# Fitting a nanobody to the strands of a cupin

A protein surface built from strands and loops poses an awkward chemical problem. Its charged side chains and exposed backbone are already comfortable in water, so a binder must repay the hydrogen bonds it displaces while also matching the surface's shape. Here the target is a quercetin dioxygenase-like cupin family protein from Actinomycetes, and the binder is a nanobody.

Target sequence: MQKTSLTALARHELEHAQNSSSGRSAKTVFGGREHALRQTLIALREGVTMGDHESPGDATVHVLSGRIELTTADASWSGWNGDLIIVPDAIHNVRALEDSVLLLTVVKKA

Starting nanobody: QVQLVETGGGLVQPGGSLRLSCTASGFPFSKHTMTWYRQAPGKQRELVAVIDGITGDTNYTDSVRGRFTISRDNTKNMVYLQMNSLKPEDTAVYYCNVPAYDSWGQGTQVTVSS

All structures and binding outcomes here are computed, not measured. Each round tests a change against the baseline, the best design so far. Numbering is sequential along each chain and follows no antibody scheme.

## Round 1: K31N

The starting nanobody has no reliable pose, so Lys31 in its first binding loop, CDR1, has no assignable contacts. Does binding survive K31N intact?

Prediction: No, it weakens. The pose remains uncertain, leaving no contacts to explain the loss.

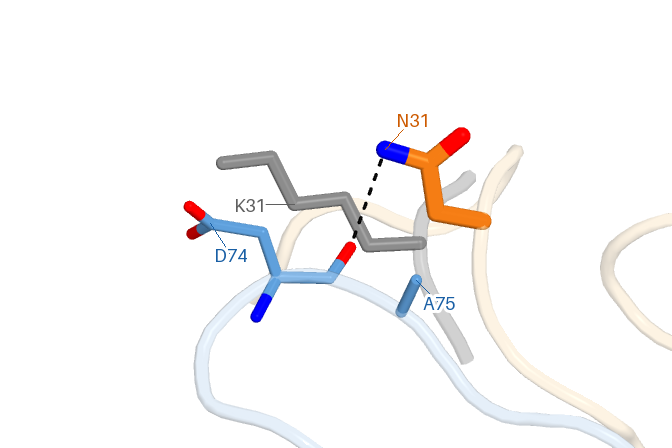
K31N near target Asp74 and Ala75, with the old side chain gray, the new one orange and target residues blue. In every panel, a dashed line is a polar contact in that particular model; some don't hold up in repeat predictions, and the text doesn't count them.

## Round 2: P99K

The partners of binder Pro99, in CDR3, are equally unclear. Is P99K harmful or helpful to the complex?

Prediction: Harmful. No dependable pose emerges, though proline's restraint on the loop may be worth keeping.

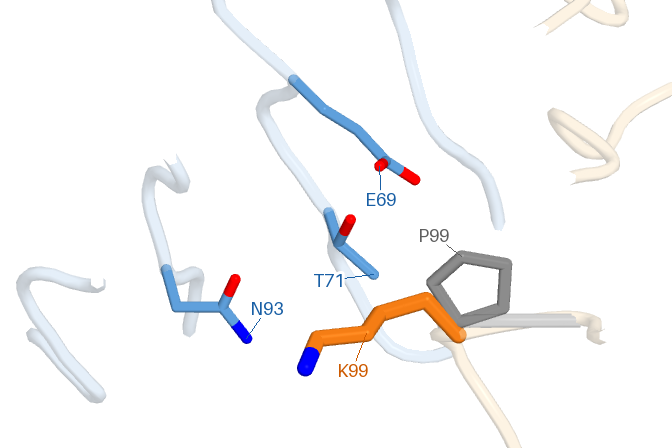
P99K near target Glu69, Thr71 and Asn93, with the old binder laid onto the new pose.

## Round 3: D52S

Binder Asp52, in CDR2, also lacks defined contacts. After D52S, does the nanobody bind more or less avidly?

Prediction: Less avidly, it seems. Serine is shorter and uncharged, but without a settled pose neither difference can be blamed.

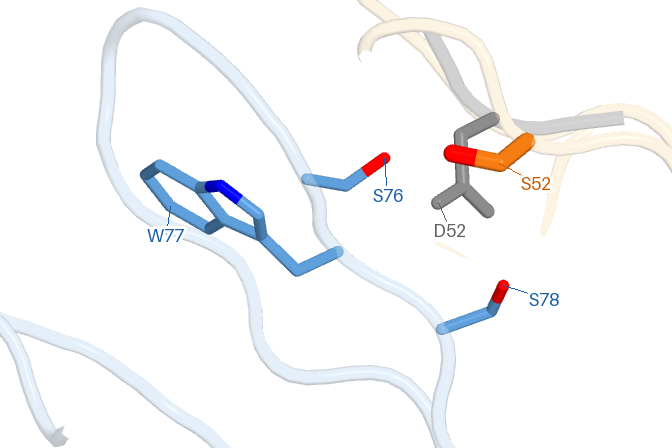
D52S beside target Ser76, Trp77 and Ser78.

## Round 4: N59S

The baseline is still the starting design, with no clear partner for its CDR2 residue Asn59. Would N59S be a step backward?

Prediction: No, a step forward. A credible pose appears, in which Ser59 hydrogen-bonds to target Arg67 and rests against target Trp80. The smaller polar side chain probably fits better beside these bulky neighbors. N59S joins the baseline.

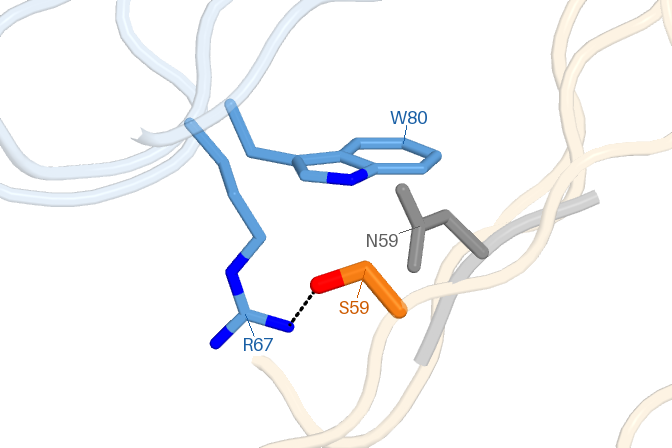
N59S with target Arg67 and Trp80.

## Round 5: P28F

Binder Pro28, in CDR1, only grazes target Asp74. Is P28F an upgrade or a downgrade?

Prediction: A large downgrade. The pose becomes unreliable. So slight a contact hardly explains this, and proline may instead be shaping the loop.

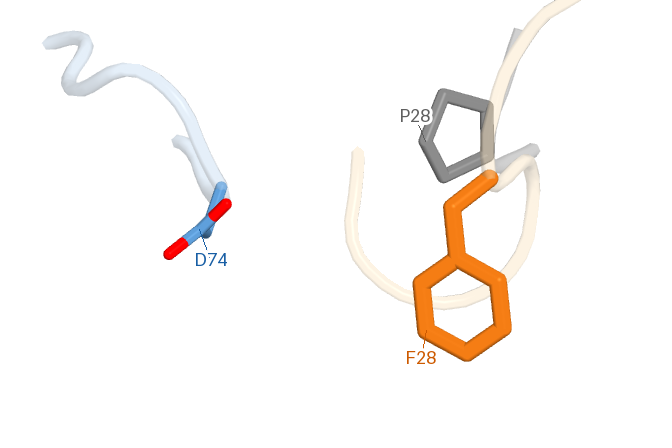
P28F near target Asp74.

## Round 6: D102I

In CDR3, binder Asp102 lies against target Arg95 and forms a salt bridge with it. Does binding survive D102I intact?

Prediction: No, it weakens sharply. No trustworthy pose remains. Isoleucine gives up the charge pairing and apparently offers nothing sufficient in return.

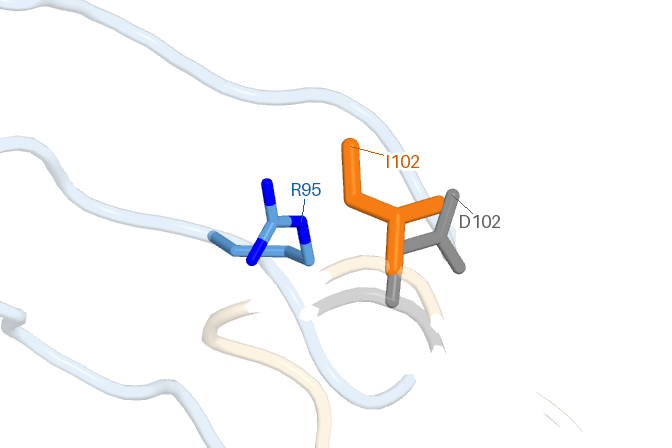
D102I beside target Arg95.

## Round 7: P99N

In the current baseline, binder Pro99 nestles against target Glu69 and Leu97. Is P99N harmful or helpful?

Prediction: Harmful. The nanobody's placement becomes uncertain. Since lysine also loses here, proline's compact, rigid ring probably matters.

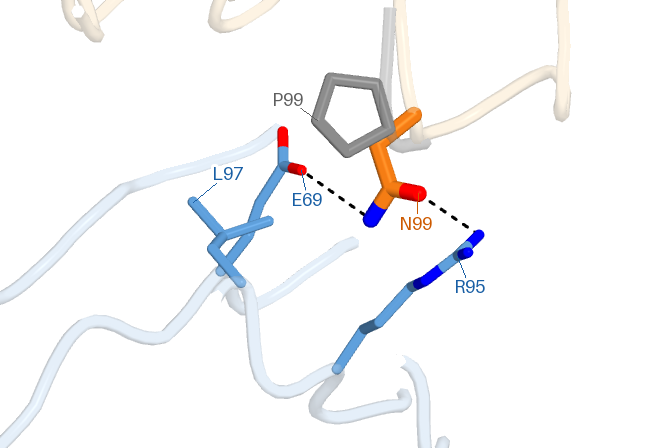
P99N among target Glu69, Arg95 and Leu97.

## Round 8: D102N

Asparagine resembles binder Asp102 in size but lacks the charge that pairs with target Arg95. After D102N, is binding more or less avid?

Prediction: Less avid, it seems. Asn102 still touches Arg95, but the salt bridge is gone, a likely cost. Elsewhere, target Arg67 gains a hydrogen bond to the backbone of binder Tyr60, while binder Arg65 brings a like charge close to it.

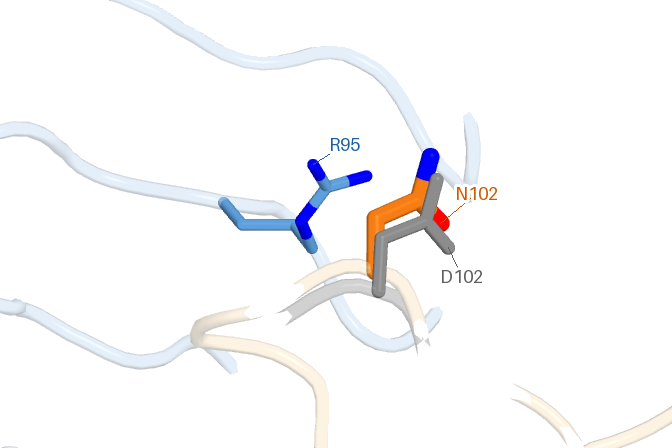
D102N beside target Arg95.

## Round 9: T33N

Binder Thr33, in CDR1, hydrogen-bonds through its backbone to target Ser76. Would T33N be a step backward?

Prediction: Yes, binding worsens greatly. The pose is no longer well defined. Asparagine could make the same backbone bond, so threonine's compact, branched shape may be what is missed.

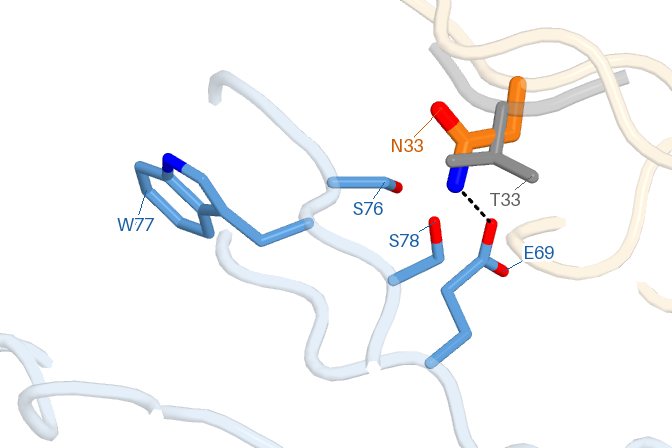
T33N with target Glu69, Ser76, Trp77 and Ser78.

## Round 10: D52F

Binder Asp52 now hydrogen-bonds to both the backbone and side chain of target Ser78. Is D52F an upgrade or a downgrade?

Prediction: A steep downgrade. The variant finds no convincing pose. Phenylalanine's ring cannot make those bonds and may crowd the strand.

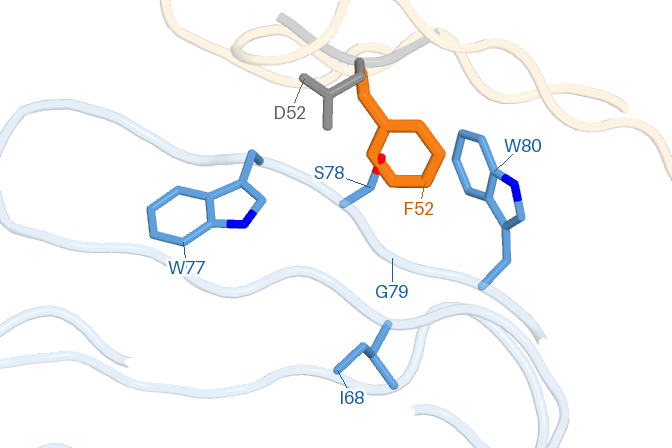
D52F laid onto the earlier design's pose, near target Trp77, Ser78 and Trp80.

## Round 11: H32Y

Binder His32, in CDR1, leans on target Ala75. Does binding survive H32Y intact?

Prediction: No, it weakens. The pose turns doubtful, perhaps because the longer tyrosine fits poorly against this stretch of the target.

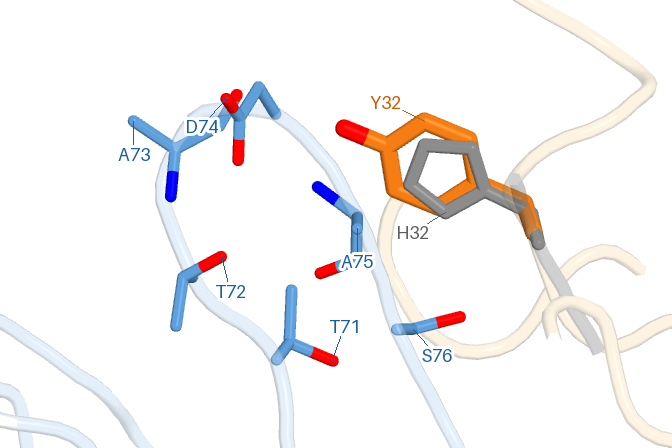
H32Y beside the target segment from Thr71 to Ser76.

## Round 12: D102W

The baseline still carries only N59S, and its Asp102 forms the salt bridge with target Arg95. Is D102W harmful or helpful?

Prediction: Helpful. Trp102 packs against target Gly47 and Arg95. Binder Thr33 gains packing with target Glu69, and binder Tyr60 and Arg65 approach target Arg67 as they do with D102N.

A broad aromatic ring can lie along arginine and attract its positive charge, which may repay the lost salt bridge where isoleucine and asparagine cannot. D102W joins the baseline.

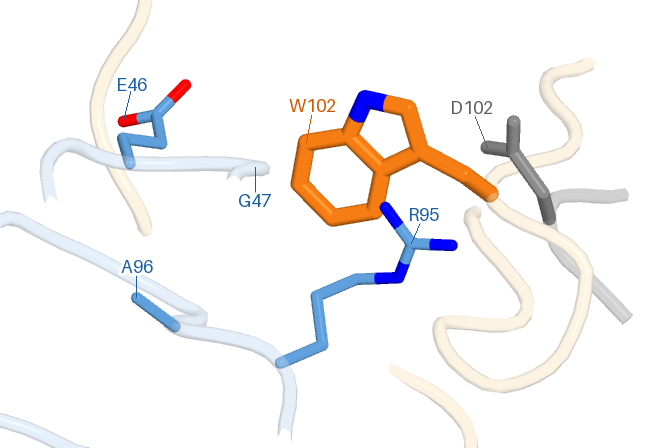
D102W with target Glu46, Gly47, Arg95 and Ala96.

## Round 13: T33Y

Binder Thr33 now touches target Glu69 and hydrogen-bonds to both it and Ser76, while keeping its backbone bond. After T33Y, does the nanobody bind more or less avidly?

Prediction: Far less avidly, it seems. No reliable pose survives, suggesting that tyrosine is too large for this space.

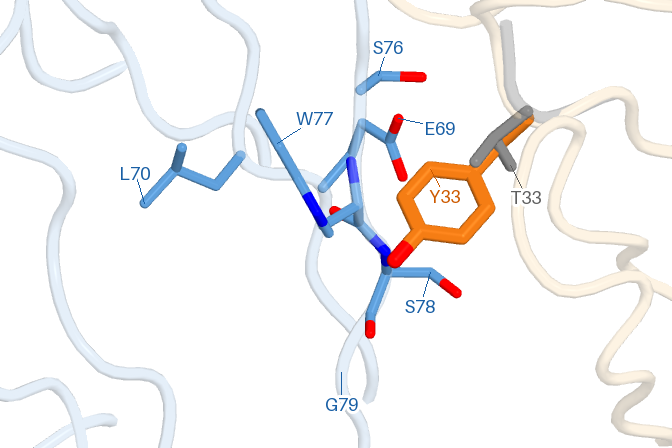
T33Y laid onto the earlier design's pose, near target Glu69, Ser76, Trp77 and Ser78.

## Round 14: K31M

Binder Lys31 lies along target Asp74 and Ala75 and shares a backbone-to-backbone hydrogen bond with target Ser76. Would K31M be a step backward?

Prediction: Yes, a long one. The pose becomes uncertain. Both methionine and the earlier asparagine remove a positive charge, which may be useful near Asp74 even without a salt bridge.

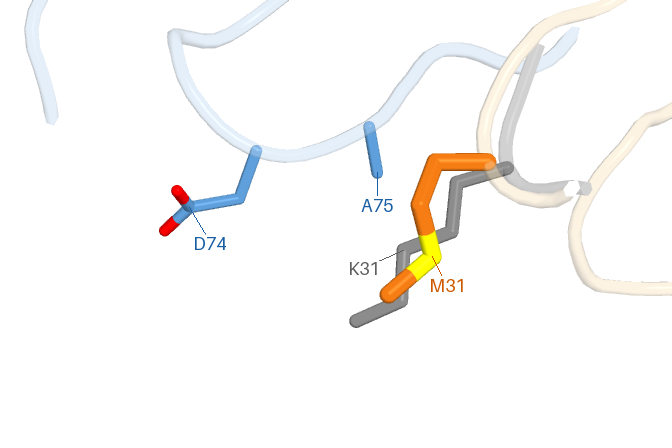
K31M near target Asp74 and Ala75.

## Round 15: D52R

Binder Asp52 sits against target Ser78, hydrogen-bonding to its backbone and hydroxyl. Is D52R an upgrade or a downgrade?

Prediction: A severe downgrade. The variant cannot be placed with confidence. With serine, phenylalanine and arginine all losing, this position appears to need aspartate's particular reach and hydrogen-bond acceptors.

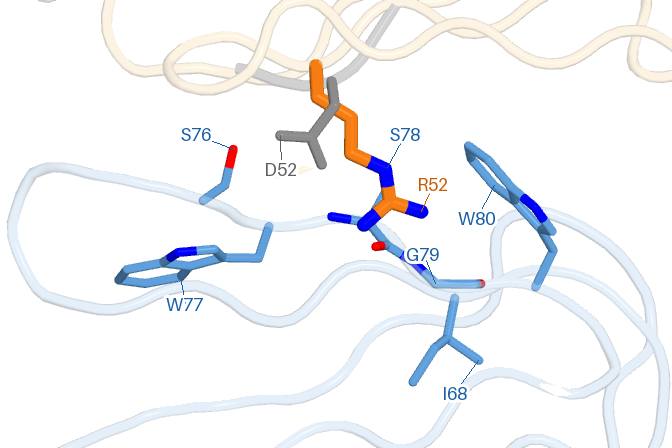
D52R laid onto the earlier design's pose, near target Ser76, Trp77, Ser78 and Trp80.

## Round 16: T33V

Valine puts a methyl in place of the hydroxyl that binder Thr33 offers to target Glu69 and Ser76. Does binding survive T33V intact?

Prediction: Yes, and it improves. Val33 keeps the backbone bond to Ser76 and packs against target Glu69, Ser76, Trp77 and Ser78. Given the losses with asparagine and tyrosine, a small branched shape seems to matter more than side-chain hydrogen bonds. Valine should also be easier to withdraw from water. T33V joins the baseline.

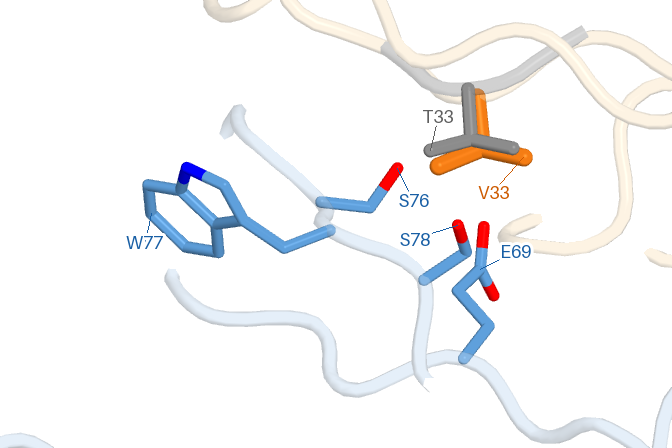
T33V with target Glu69, Ser76, Trp77 and Ser78.

## Round 17: D57E

Binder Asp57, in CDR2, makes no consistent contact with the target. Is D57E harmful or helpful?

Prediction: Neither; roughly neutral. Glutamate keeps the charge and likewise finds no lasting partner, which probably explains the tie. The baseline retains Asp57.

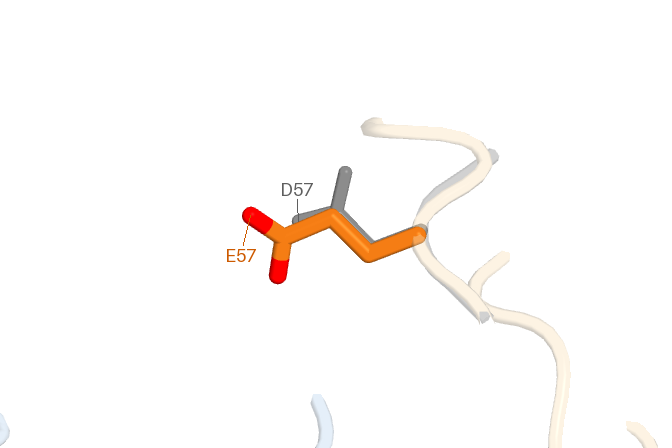
D57E, with no target residue close enough to draw.

## What this target wants from a binder

The best design combines T33V, N59S and D102W. It is predicted to bind far better than the starting nanobody, with moderate confidence in the modelled interface.

Final nanobody: QVQLVETGGGLVQPGGSLRLSCTASGFPFSKHVMTWYRQAPGKQRELVAVIDGITGDTSYTDSVRGRFTISRDNTKNMVYLQMNSLKPEDTAVYYCNVPAYWSWGQGTQVTVSS

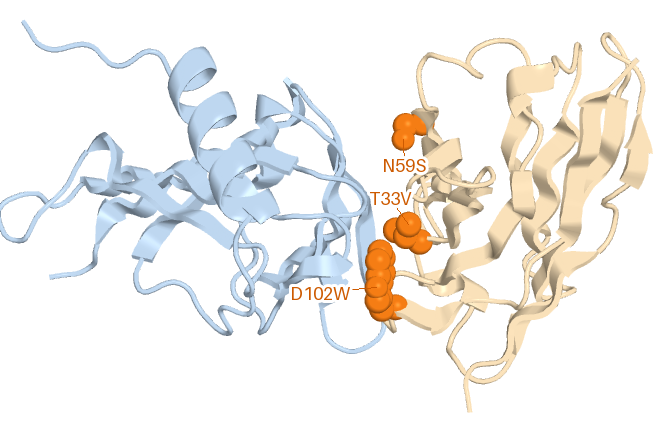
The final complex, with the target pale blue, the binder pale orange and the side chains changed by T33V, N59S and D102W as orange spheres.

The predictions favor a close fit along the target from Asp74 to Ser78. On the binder, that means Lys31 and His32 beside the loop, a small, branched, nonpolar Val33 against the strands, and Asp52 accepting hydrogen bonds from target Ser78. Binder Ile54 adds packing against target Trp77.

They also favor a small polar Ser59 beside target Arg67 and Trp80, a rigid Pro99 against target Glu69 and Leu97, and an aromatic Trp102 against target Gly47 and Arg95. The binder's framework contributes too, although these positions are untested: its Arg45 pairs with target Glu46, its Tyr37 and Leu47 meet target Leu97, and its Thr61 hydrogen-bonds to target Arg67.

The computed losses argue against bulky replacements at binder positions 32, 33 and 52, against removing the prolines at 28 and 99 or the charges at 31 and 52, and against giving up the salt bridge at 102 without broader packing in return.